# An antibody Fv against a Rhodobacterales DUF1413 protein

## The starting design

The starting design is an antibody Fv modelled against a DUF1413 domain-containing protein from Rhodobacterales.

Target: MTSADRIPIEAALEVRPPGEFRLPELLSDWDGRPIGEKVRLGNAFLREVRKGAFAGIRDAGRKAASGHLYCKES

Starting Fv: VH: EVQLVESGGGLVQPGGSLRLSCAASGFTLSSYRMSWVRQAPGKGLEWVSVIYTGGDTLYADSVKGRFTISRHNSKNTLYLQMNSLRAEDTAVYYCARGLHDESVWGQGTTVTVSS VL: DIVMTQSPSFLSASVGDRVTITCRASQGTNNYLAWYQQKPGKAPKLLIYATSYLHSGVPSRFSGSGSGTEFTLTISSLQPEDFATYYCQQLDNNLKYTFGQGTKLEIK

This is the structural model for those sequences.
């Protein structure tokens, strides 16, 4: 995961309310990104969350129709 | 118990330098966004700088080019190197984990810039 | 860069009063705002995050609301320990943190 992606992701995780979310909710420019970049970033974020890279953020253990689910704990 | 303890404040002349330290205990400092926030006497809170978990940094315009935030992960310590100090840098400097959620603050260290 | 302007800058009230403090941003952001309480000689204490979520241990008499450029902190029944200075805080679109100028709440 590049610094250009990591910084806005960390900032978004800080300010969002607790509860379930998907990666696209963290990046306002998501829809404009190339598909290959979306896949690469999705895989990288999942690996980082599973390693515990983001305090209070966990793998929700399931997918929704629009992607993998994560949880921000209270 | 999660704690932050600042040190290194003091009296310094304009144009001088000072290094502040913030010792963290009860959590791994490099797993959190860490910030410096200052408060001039009788004034409000002013964010100074942040270091992200990956090591990237961001600064307020008022200190950019003069201040450097850093950390030493094995010492679990955050730093603020302050160069080219000015009278308007006089403040209590707080070390903080987070600023929007899971916020933890130290008690602050006082920097006075005066001739 | 955003400017966060609080109203009022100074407020005098009695124990038991309902108090409302407003924070206005000069432009819209992510719509998530934090509120801090600070007593003299002490570090700031987080009260509200993500606009309306109480931080752990904060009494339920505190509440937050708002969106866009206008946000409020409400204390439903003022207690003696609530006399302090209150700050709003946001992360702006350039990922910089900004505090409001503060609202000093004093006993009448």
């Amino acid at each position: 995961m590049t610094s250009a992606d990591r910084i806005p992701i960390e900032a978004a995780l800080e300010v969002r309310p607790p509860g379930e979310f998907r990666l696209p909710e963290l990046l306002s420019d998501w829809d404009g990104r190339p598909i290959g970049e979306k896949v690469r970033l999705g895989n990288a974020f999942l690996r980082e969350v599973r390693k515990g890279a983001f305090a209070g953020i966990r793998d929700a253990g399931r997918k929704a129709a629009s992607g993998h689910l994560y949880c921000k704990e209270s | 118990e999660v704690q932050l303890v600042e040190s290194g404040g003091g009296l310094v002349q304009p144009g001088g330098s000072l290094r502040l330290s913030c010792a963290a205990s009860g959590f791994t400092l490099s797993s959190y966004r860490m910030s410096w926030v200052r408060q001039a006497p009788g004034k409000g809170l002013e964010w100074v700088s942040v270091i992200y978990t990956g090591g990237d940094t961001l600064y307020a315009d008022s200190v950019k080019g003069r201040f450097t935030i850093s950390r030493h992960n094995s010492k679990n310590t955050l730093y603020l190197q302050m160069n080219s100090l000015r009278a308007e840098d006089t403040a209590v400097y707080y070390c903080a984990r987070g600023l929007h959620d899971e916020s933890v603050w130290g008690q602050g260290t006082t920097v006075t810039v005066s001739s | 860069d955003i400017v966060m302007t609080q109203s009022p800058s100074f407020l005098s009230a009695s124990v038991g009063d309902r108090v409302t403090i407003t924070c206005r941003a000069s432009q819209g952001t992510n719509n998530y705002l934090a509120w801090y309480q600070q007593k003299p000689g002490k570090a700031p204490k987080l009260l509200i995050y993500a606009t309306s979520y109480l931080h752990s241990g904060v009494p339920s008499r505190f509440s937050g609301s708002g969106s866009g450029t206008e946000f409020t902190l409400t204390i439903s029944s003022l207690q003696p320990e609530d006399f302090a200075t209150y700050y709003c805080q946001q992360l702006d679109n350039n990922l910089k943190y900004t505090f409001g100028q503060g609202t000093k709440l004093e006993i009448k």

All structures and outcomes here come from computation, not from experiment. Numbering is sequential along each chain, and binder residues are marked VH or VL.

The Fv sits along the target's N-terminal helix. VH Arg33 forms salt bridges with target Glu10 and Glu14, while VH Thr53 hydrogen-bonds to Arg6 and Glu10. CDR-H3 gathers around Glu14 and reaches Lys72 on a target strand. VL covers the helix's nonpolar residues and the following loop, Arg16 to Pro18. Each candidate is compared with the template, the best design so far.

## VL A50W

With VL A50W in CDR-L2, predicted affinity is essentially unchanged, and the template stays. Alanine touches only target Pro17, whereas tryptophan also covers Val15 and Arg16. However, the salt bridge from VH Arg33 to Glu10 and the backbone hydrogen bond from VH His100 to Glu14 disappear, perhaps offsetting the extra packing.

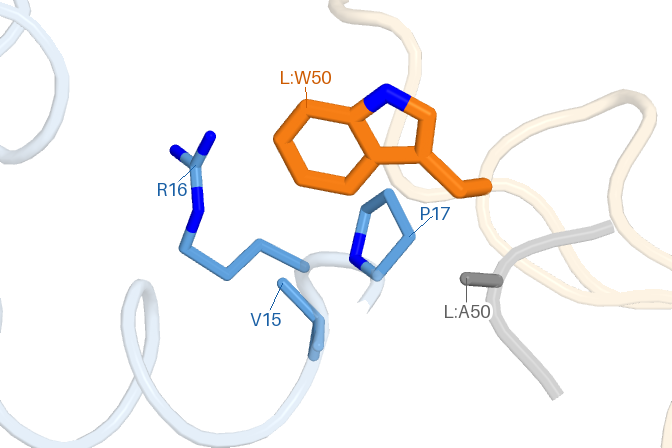
VL A50W beside target Val15, Arg16 and Pro17, with the old side chain gray, the new one orange and target residues blue. Each close-up shows one of several predicted models, with close polar atoms joined by dashes; a bond that most other predictions lack is treated as absent in the text.

## VL N30D

VL N30D is expected to leave affinity about the same and is not retained. This CDR-L1 asparagine only grazes target Val15, and aspartate makes no lasting contact, so the position seems too peripheral for the charge to matter.

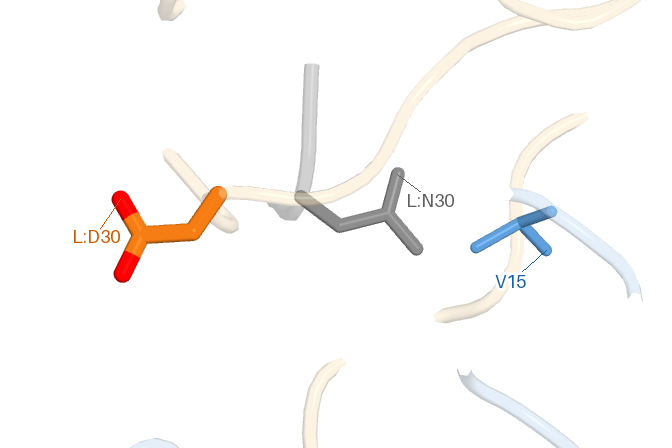
VL N30D near target Val15.

## VH S31W and VL Y32D

Together, VH S31W and VL Y32D are predicted to destabilize the complex severely and are dropped. The candidate has no reliable docking arrangement. In the template, VH Ser31 brushes target Ala55, and VL Tyr32 lies against Val15, Arg16 and Pro17. Tryptophan could crowd the first site, and aspartate puts charge against a largely nonpolar patch, but these CDR1 effects cannot be separated.

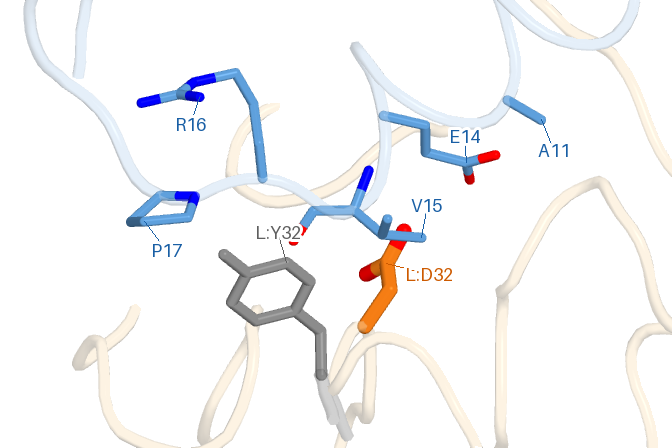
VL Y32D laid onto the earlier pose, with target Val15, Arg16 and Pro17.

## VH R33H and VL L91M

Predicted affinity falls sharply with VH R33H and VL L91M, so the template stands. No dependable binding geometry emerges. Histidine is shorter than arginine and mostly neutral, making it unlikely to keep the salt bridges to target Glu10 and Glu14. Methionine may fit Ala11 and Val15 differently from the branched CDR-L3 leucine. Either replacement could be responsible.

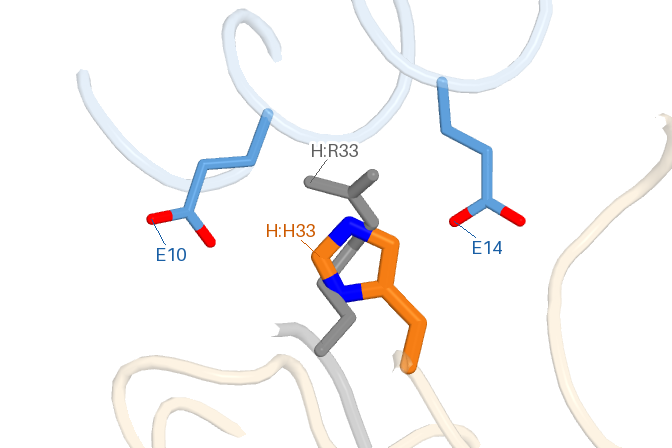
VH R33H with target Glu10 and Glu14.

## VH S31N

VH S31N makes no appreciable difference to predicted binding and is set aside. Like serine, asparagine only skims target Ala55, exchanging one small polar group for another at the rim.

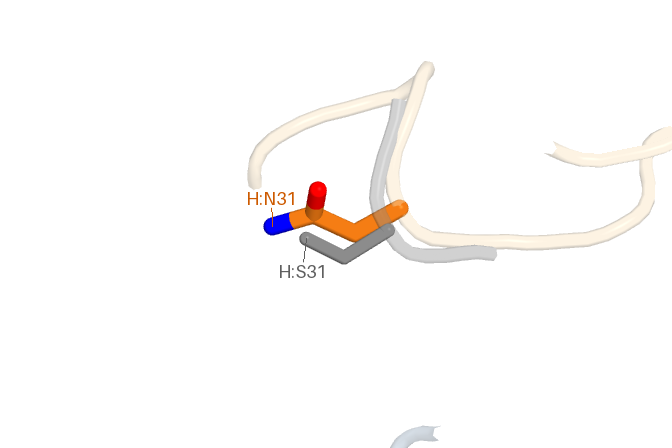
VH S31N, with no target residue close enough to draw.

## VL Y53D

The CDR-L2 replacement VL Y53D is expected to reduce affinity greatly and is discarded. Tyrosine rests on target Pro17 and Pro18, whereas the aspartate candidate cannot be placed with confidence. Aromatic rings pair well with proline rings, and a short carboxylate probably cannot supply that surface.

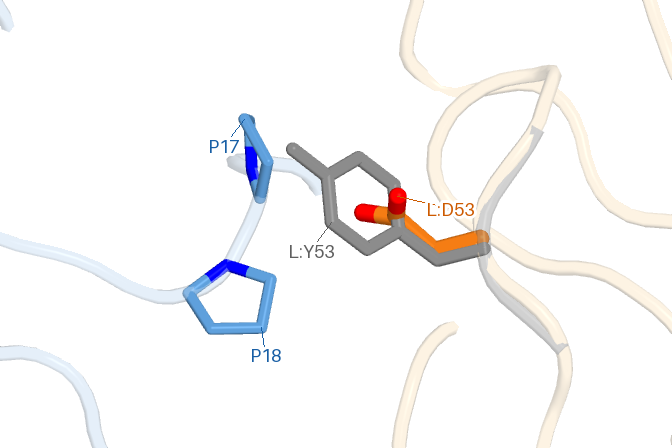
VL Y53D laid onto the earlier pose, with target Pro17 and Pro18.

## VH H100P

VH H100P is predicted to diminish binding drastically, leaving the template in place. This CDR-H3 histidine packs against target Glu14 and Val15 and hydrogen-bonds to Glu14 through its backbone. With proline, the pose becomes uncertain. Proline lacks an amide hydrogen and restricts the loop, either of which could disrupt that arrangement.

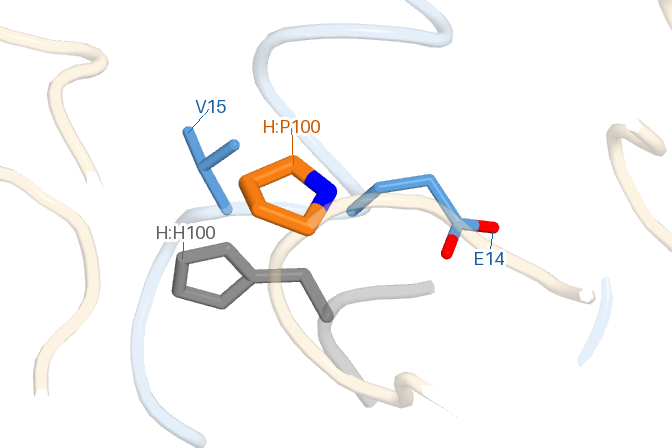
VH H100P with target Glu14 and Val15.

## VH E102K

Predicted affinity rises with VH E102K, which becomes the template. Neither glutamate nor lysine holds a persistent target contact at this CDR-H3 position, but neighbouring VH Asp101 no longer sits close to the like-charged target Glu14. Reversing the charge plausibly makes the loop a better match for the target's nearby acids.

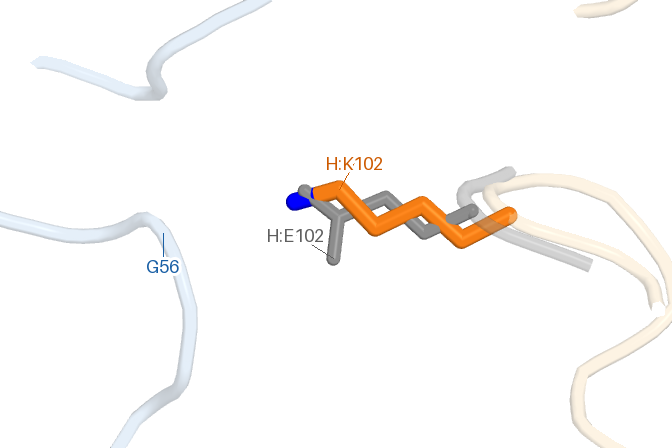
VH E102K near target Gly56.

## VH R33Q and VL Y32R

The pairing of VH R33Q and VL Y32R is expected to enhance affinity, and both enter the template. Glutamine gives up arginine's salt bridges and, in this model, simply packs against target Glu14. VL Arg32 keeps tyrosine's contact with Val15 but not those with Arg16 and Pro17. VL Tyr49 also leaves Pro18, and VL Tyr97 stops packing on Glu14. These losses do not explain the gain, and neither replacement can be credited alone.

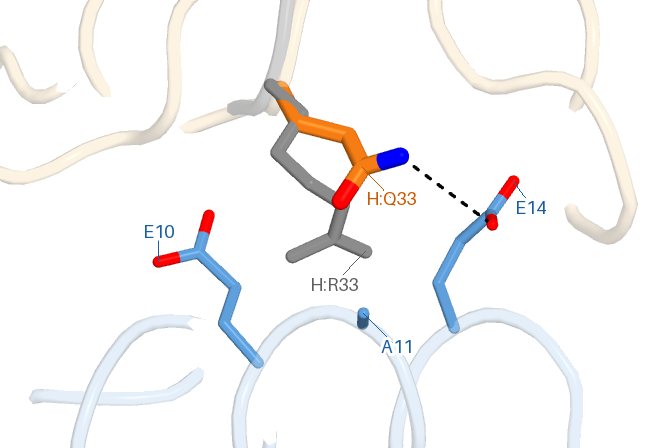
VH R33Q with target Glu10, Ala11 and Glu14.

## VH Y52K and VH L99K

Combining VH Y52K with VH L99K is predicted to destabilize the complex markedly, and neither is kept. The Fv finds no convincing placement. In the template, VH Tyr52 of CDR-H2 packs against target Ile7 and Glu10, and the VH Leu99 backbone in CDR-H3 bonds to Glu14. Lost aromatic packing or a disturbed loop could be the cause. Nearby target acids do not guarantee that lysines will fit.

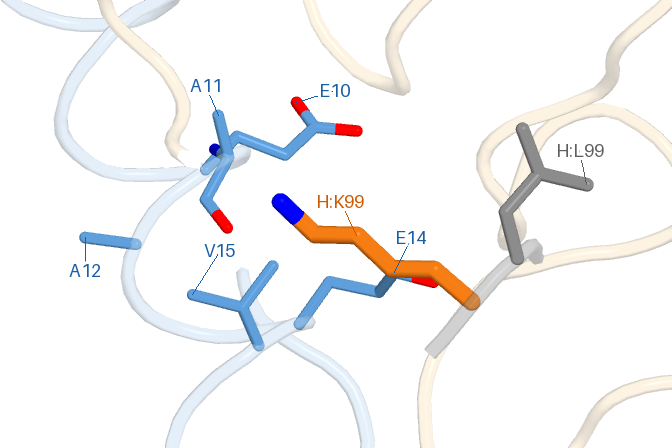
VH L99K laid onto the earlier pose, with target Glu10, Glu14 and Val15.

## VL Y53Q

VL Y53Q is predicted to diminish binding, so tyrosine stays. Glutamine still touches target Pro17 but loses Pro18, and new contacts from VH Asp101 to Lys72 and VH Lys102 to the Ser74 backbone do not compensate. Alongside the aspartate result, this suggests a need for a broad side chain spanning both prolines.

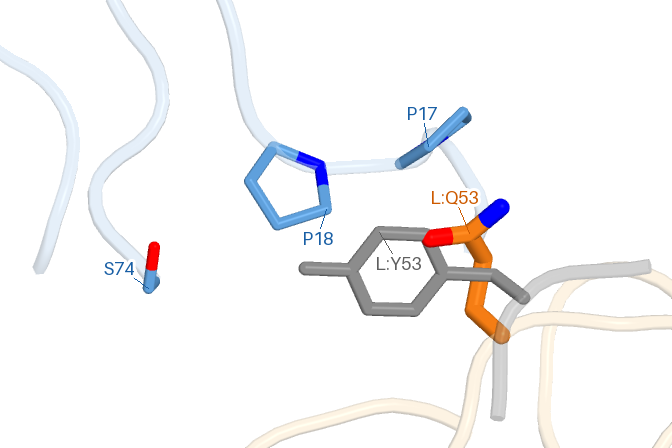
VL Y53Q with target Pro17, Pro18 and Ser74.

## VL R32A

Predicted affinity drops steeply with VL R32A, and arginine is retained. Alanine still touches target Val15, but in CDR-L3, VL Leu91 loses Ala11 and VL Leu95 loses Ile7 and Pro8. A large residue here, whether tyrosine or arginine, may help seat VL along the helix.

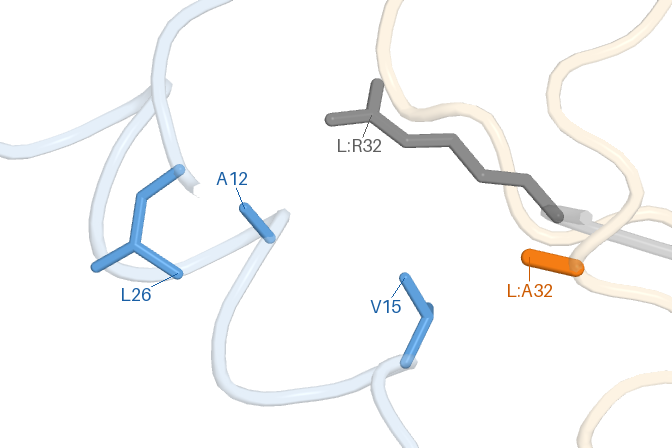
VL R32A with target Ala12, Val15 and Leu26.

## VH K102V

VH K102V is expected to reduce affinity substantially and is not adopted. Lysine lies just within reach of target Glu73 and Ser74, while valine leaves the model without a trustworthy pose. Such light contacts hardly explain the loss. Since lysine outperforms both glutamate and valine, its positive charge may matter, though valine's branching could also distort the loop.

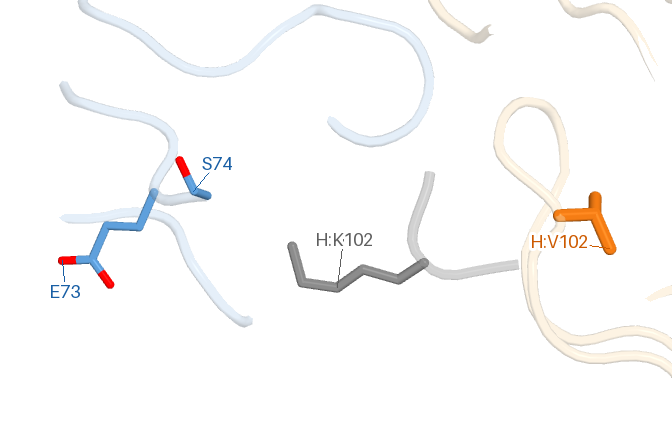
VH K102V laid onto the earlier pose, with target Glu73 and Ser74.

## VH D101Y

VH D101Y is predicted to boost binding and joins the template. Aspartate's salt bridge to target Lys72 gives way to a ring that packs against Glu14, Gly56 and Lys72, with a hydrogen bond to the Glu73 backbone. Elsewhere, the VH Gly54 backbone bonds to Glu10, VH Asp56 packs against Ser3, and VL Tyr49 regains Pro18. Filling this space while removing an acid near Glu14 apparently outweighs the lost ion pair.

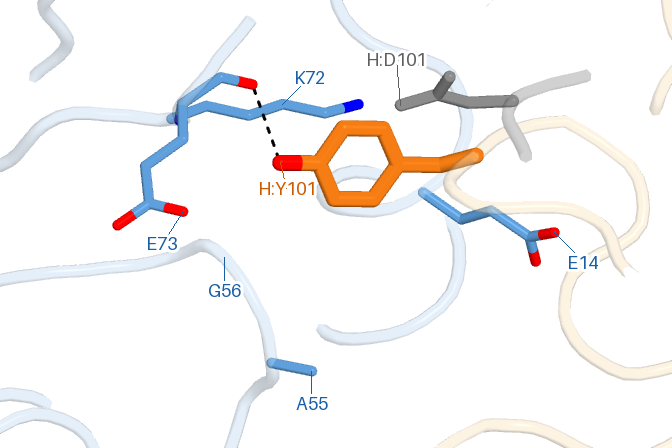
VH D101Y among target Glu14, Gly56, Lys72 and Glu73.

## VH L29F

The CDR-H1 replacement VH L29F is predicted to stabilize the complex and is carried forward. Neither side chain engages the target steadily, yet VH Ser31 now packs against target Ala55 and VH Tyr101 against Glu73. This position usually faces into the antibody, so phenylalanine may act indirectly by shaping the loop.

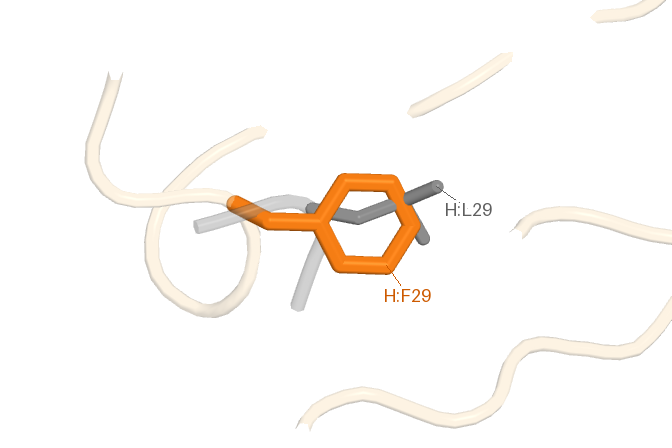
VH L29F, with no target residue close enough to draw.

## VH S30I

Predicted affinity holds about level with VH S30I, and the template is unchanged. Serine and isoleucine both make only glancing contact with target Ala53, so the added nonpolar surface in CDR-H1 probably goes unused.

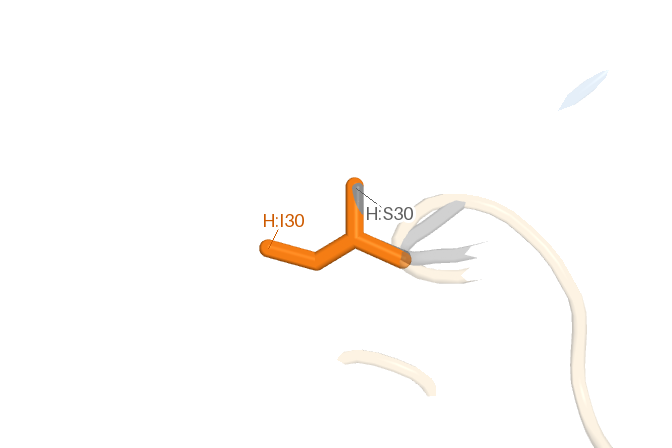
VH S30I, with no target residue close enough to draw.

## VH S31F and VL A50E

With VH S31F and VL A50E, predicted affinity falls, and both are left out. Phenylalanine touches target Ala55 but lacks serine's backbone hydrogen bond to it. Glutamate adds Val15 to alanine's Pro17 contact, bringing charge to a nonpolar patch. Despite gains such as VH Tyr101 reaching Pro18, VH Tyr32 loses Ala55, and VH Gln33 loses the hold it has on Glu10 in the template. Each replacement's share is unresolved.

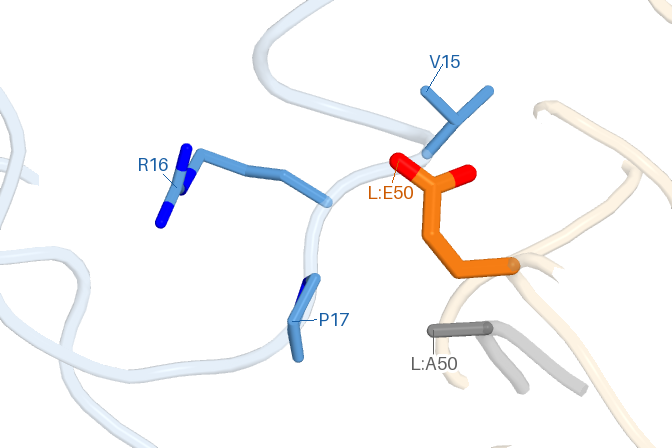
VL A50E with target Val15, Arg16 and Pro17.

## VH T53N and VL L91R

VH T53N with VL L91R is expected to reduce affinity considerably, so the template remains. Asparagine keeps the hydrogen bond to target Arg6 and reaches the Ala53 backbone, but loses threonine's bonds and packing with Glu10. Arginine preserves leucine's contacts with Ala11 and Val15 and adds a salt bridge to Glu14. Meanwhile, the VH Gly54 and VH Tyr101 backbones lose their bonds to Glu10 and Glu14, respectively. The pair seems to disrupt the network around both glutamates, though neither replacement is tested alone.

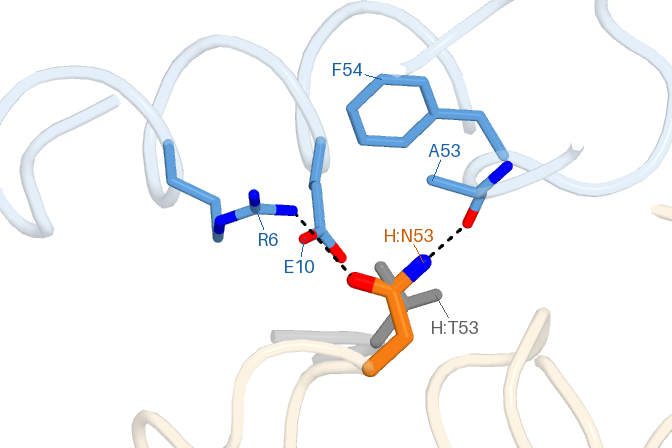
VH T53N with target Arg6, Glu10, Ala53 and Phe54.

## The final design

The best design carries VH L29F, R33Q, D101Y and E102K with VL Y32R. It is predicted to bind far more strongly than the starting Fv, with a confidently modelled interface.

Final Fv: VH: EVQLVESGGGLVQPGGSLRLSCAASGFTFSSYQMSWVRQAPGKGLEWVSVIYTGGDTLYADSVKGRFTISRHNSKNTLYLQMNSLRAEDTAVYYCARGLHYKSVWGQGTTVTVSS VL: DIVMTQSPSFLSASVGDRVTITCRASQGTNNRLAWYQQKPGKAPKLLIYATSYLHSGVPSRFSGSGSGTEFTLTISSLQPEDFATYYCQQLDNNLKYTFGQGTKLEIK

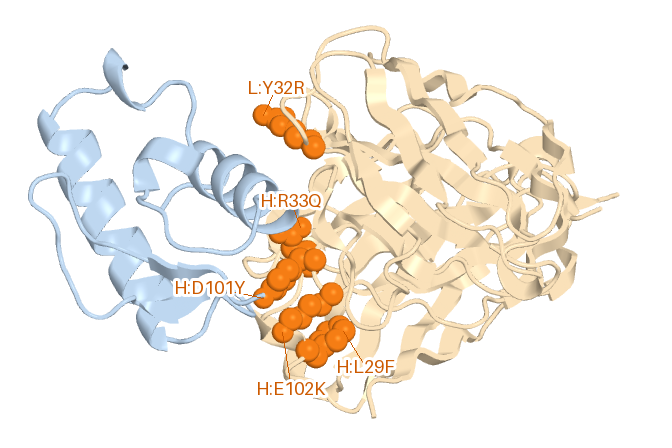
The final complex, with the target pale blue, the binder pale orange and side chains that differ from the start as orange spheres.

## What this target wants

The predictions favor hydrogen bonds and close packing around target Glu10 and Glu14, with no requirement for salt bridges. VH Gln33, Thr53 and Gly54 engage Glu10, while the backbone of VH residues 99 to 101 holds Glu14. CDR-H3 does best with tyrosine at VH 101, packed toward Lys72 and Glu73, and lysine at VH 102. Phenylalanine at VH 29 appears to help indirectly.

On the nonpolar surface, the models favor an aromatic ring at VL 53 over Pro17 and Pro18, and a large side chain at VL 32 beside Val15. VH Tyr52, VL Leu91 and VL Leu95 cover the helix and are worth preserving, although none is varied alone.

The predictions argue against proline at VH 100, the original acids at VH 101 and 102, valine at VH 102, alanine at VL 32, and aspartate or glutamine at VL 53. The single replacements tried at VH 30, VH 31, VL 30 and VL 50 offer no clear predicted gain.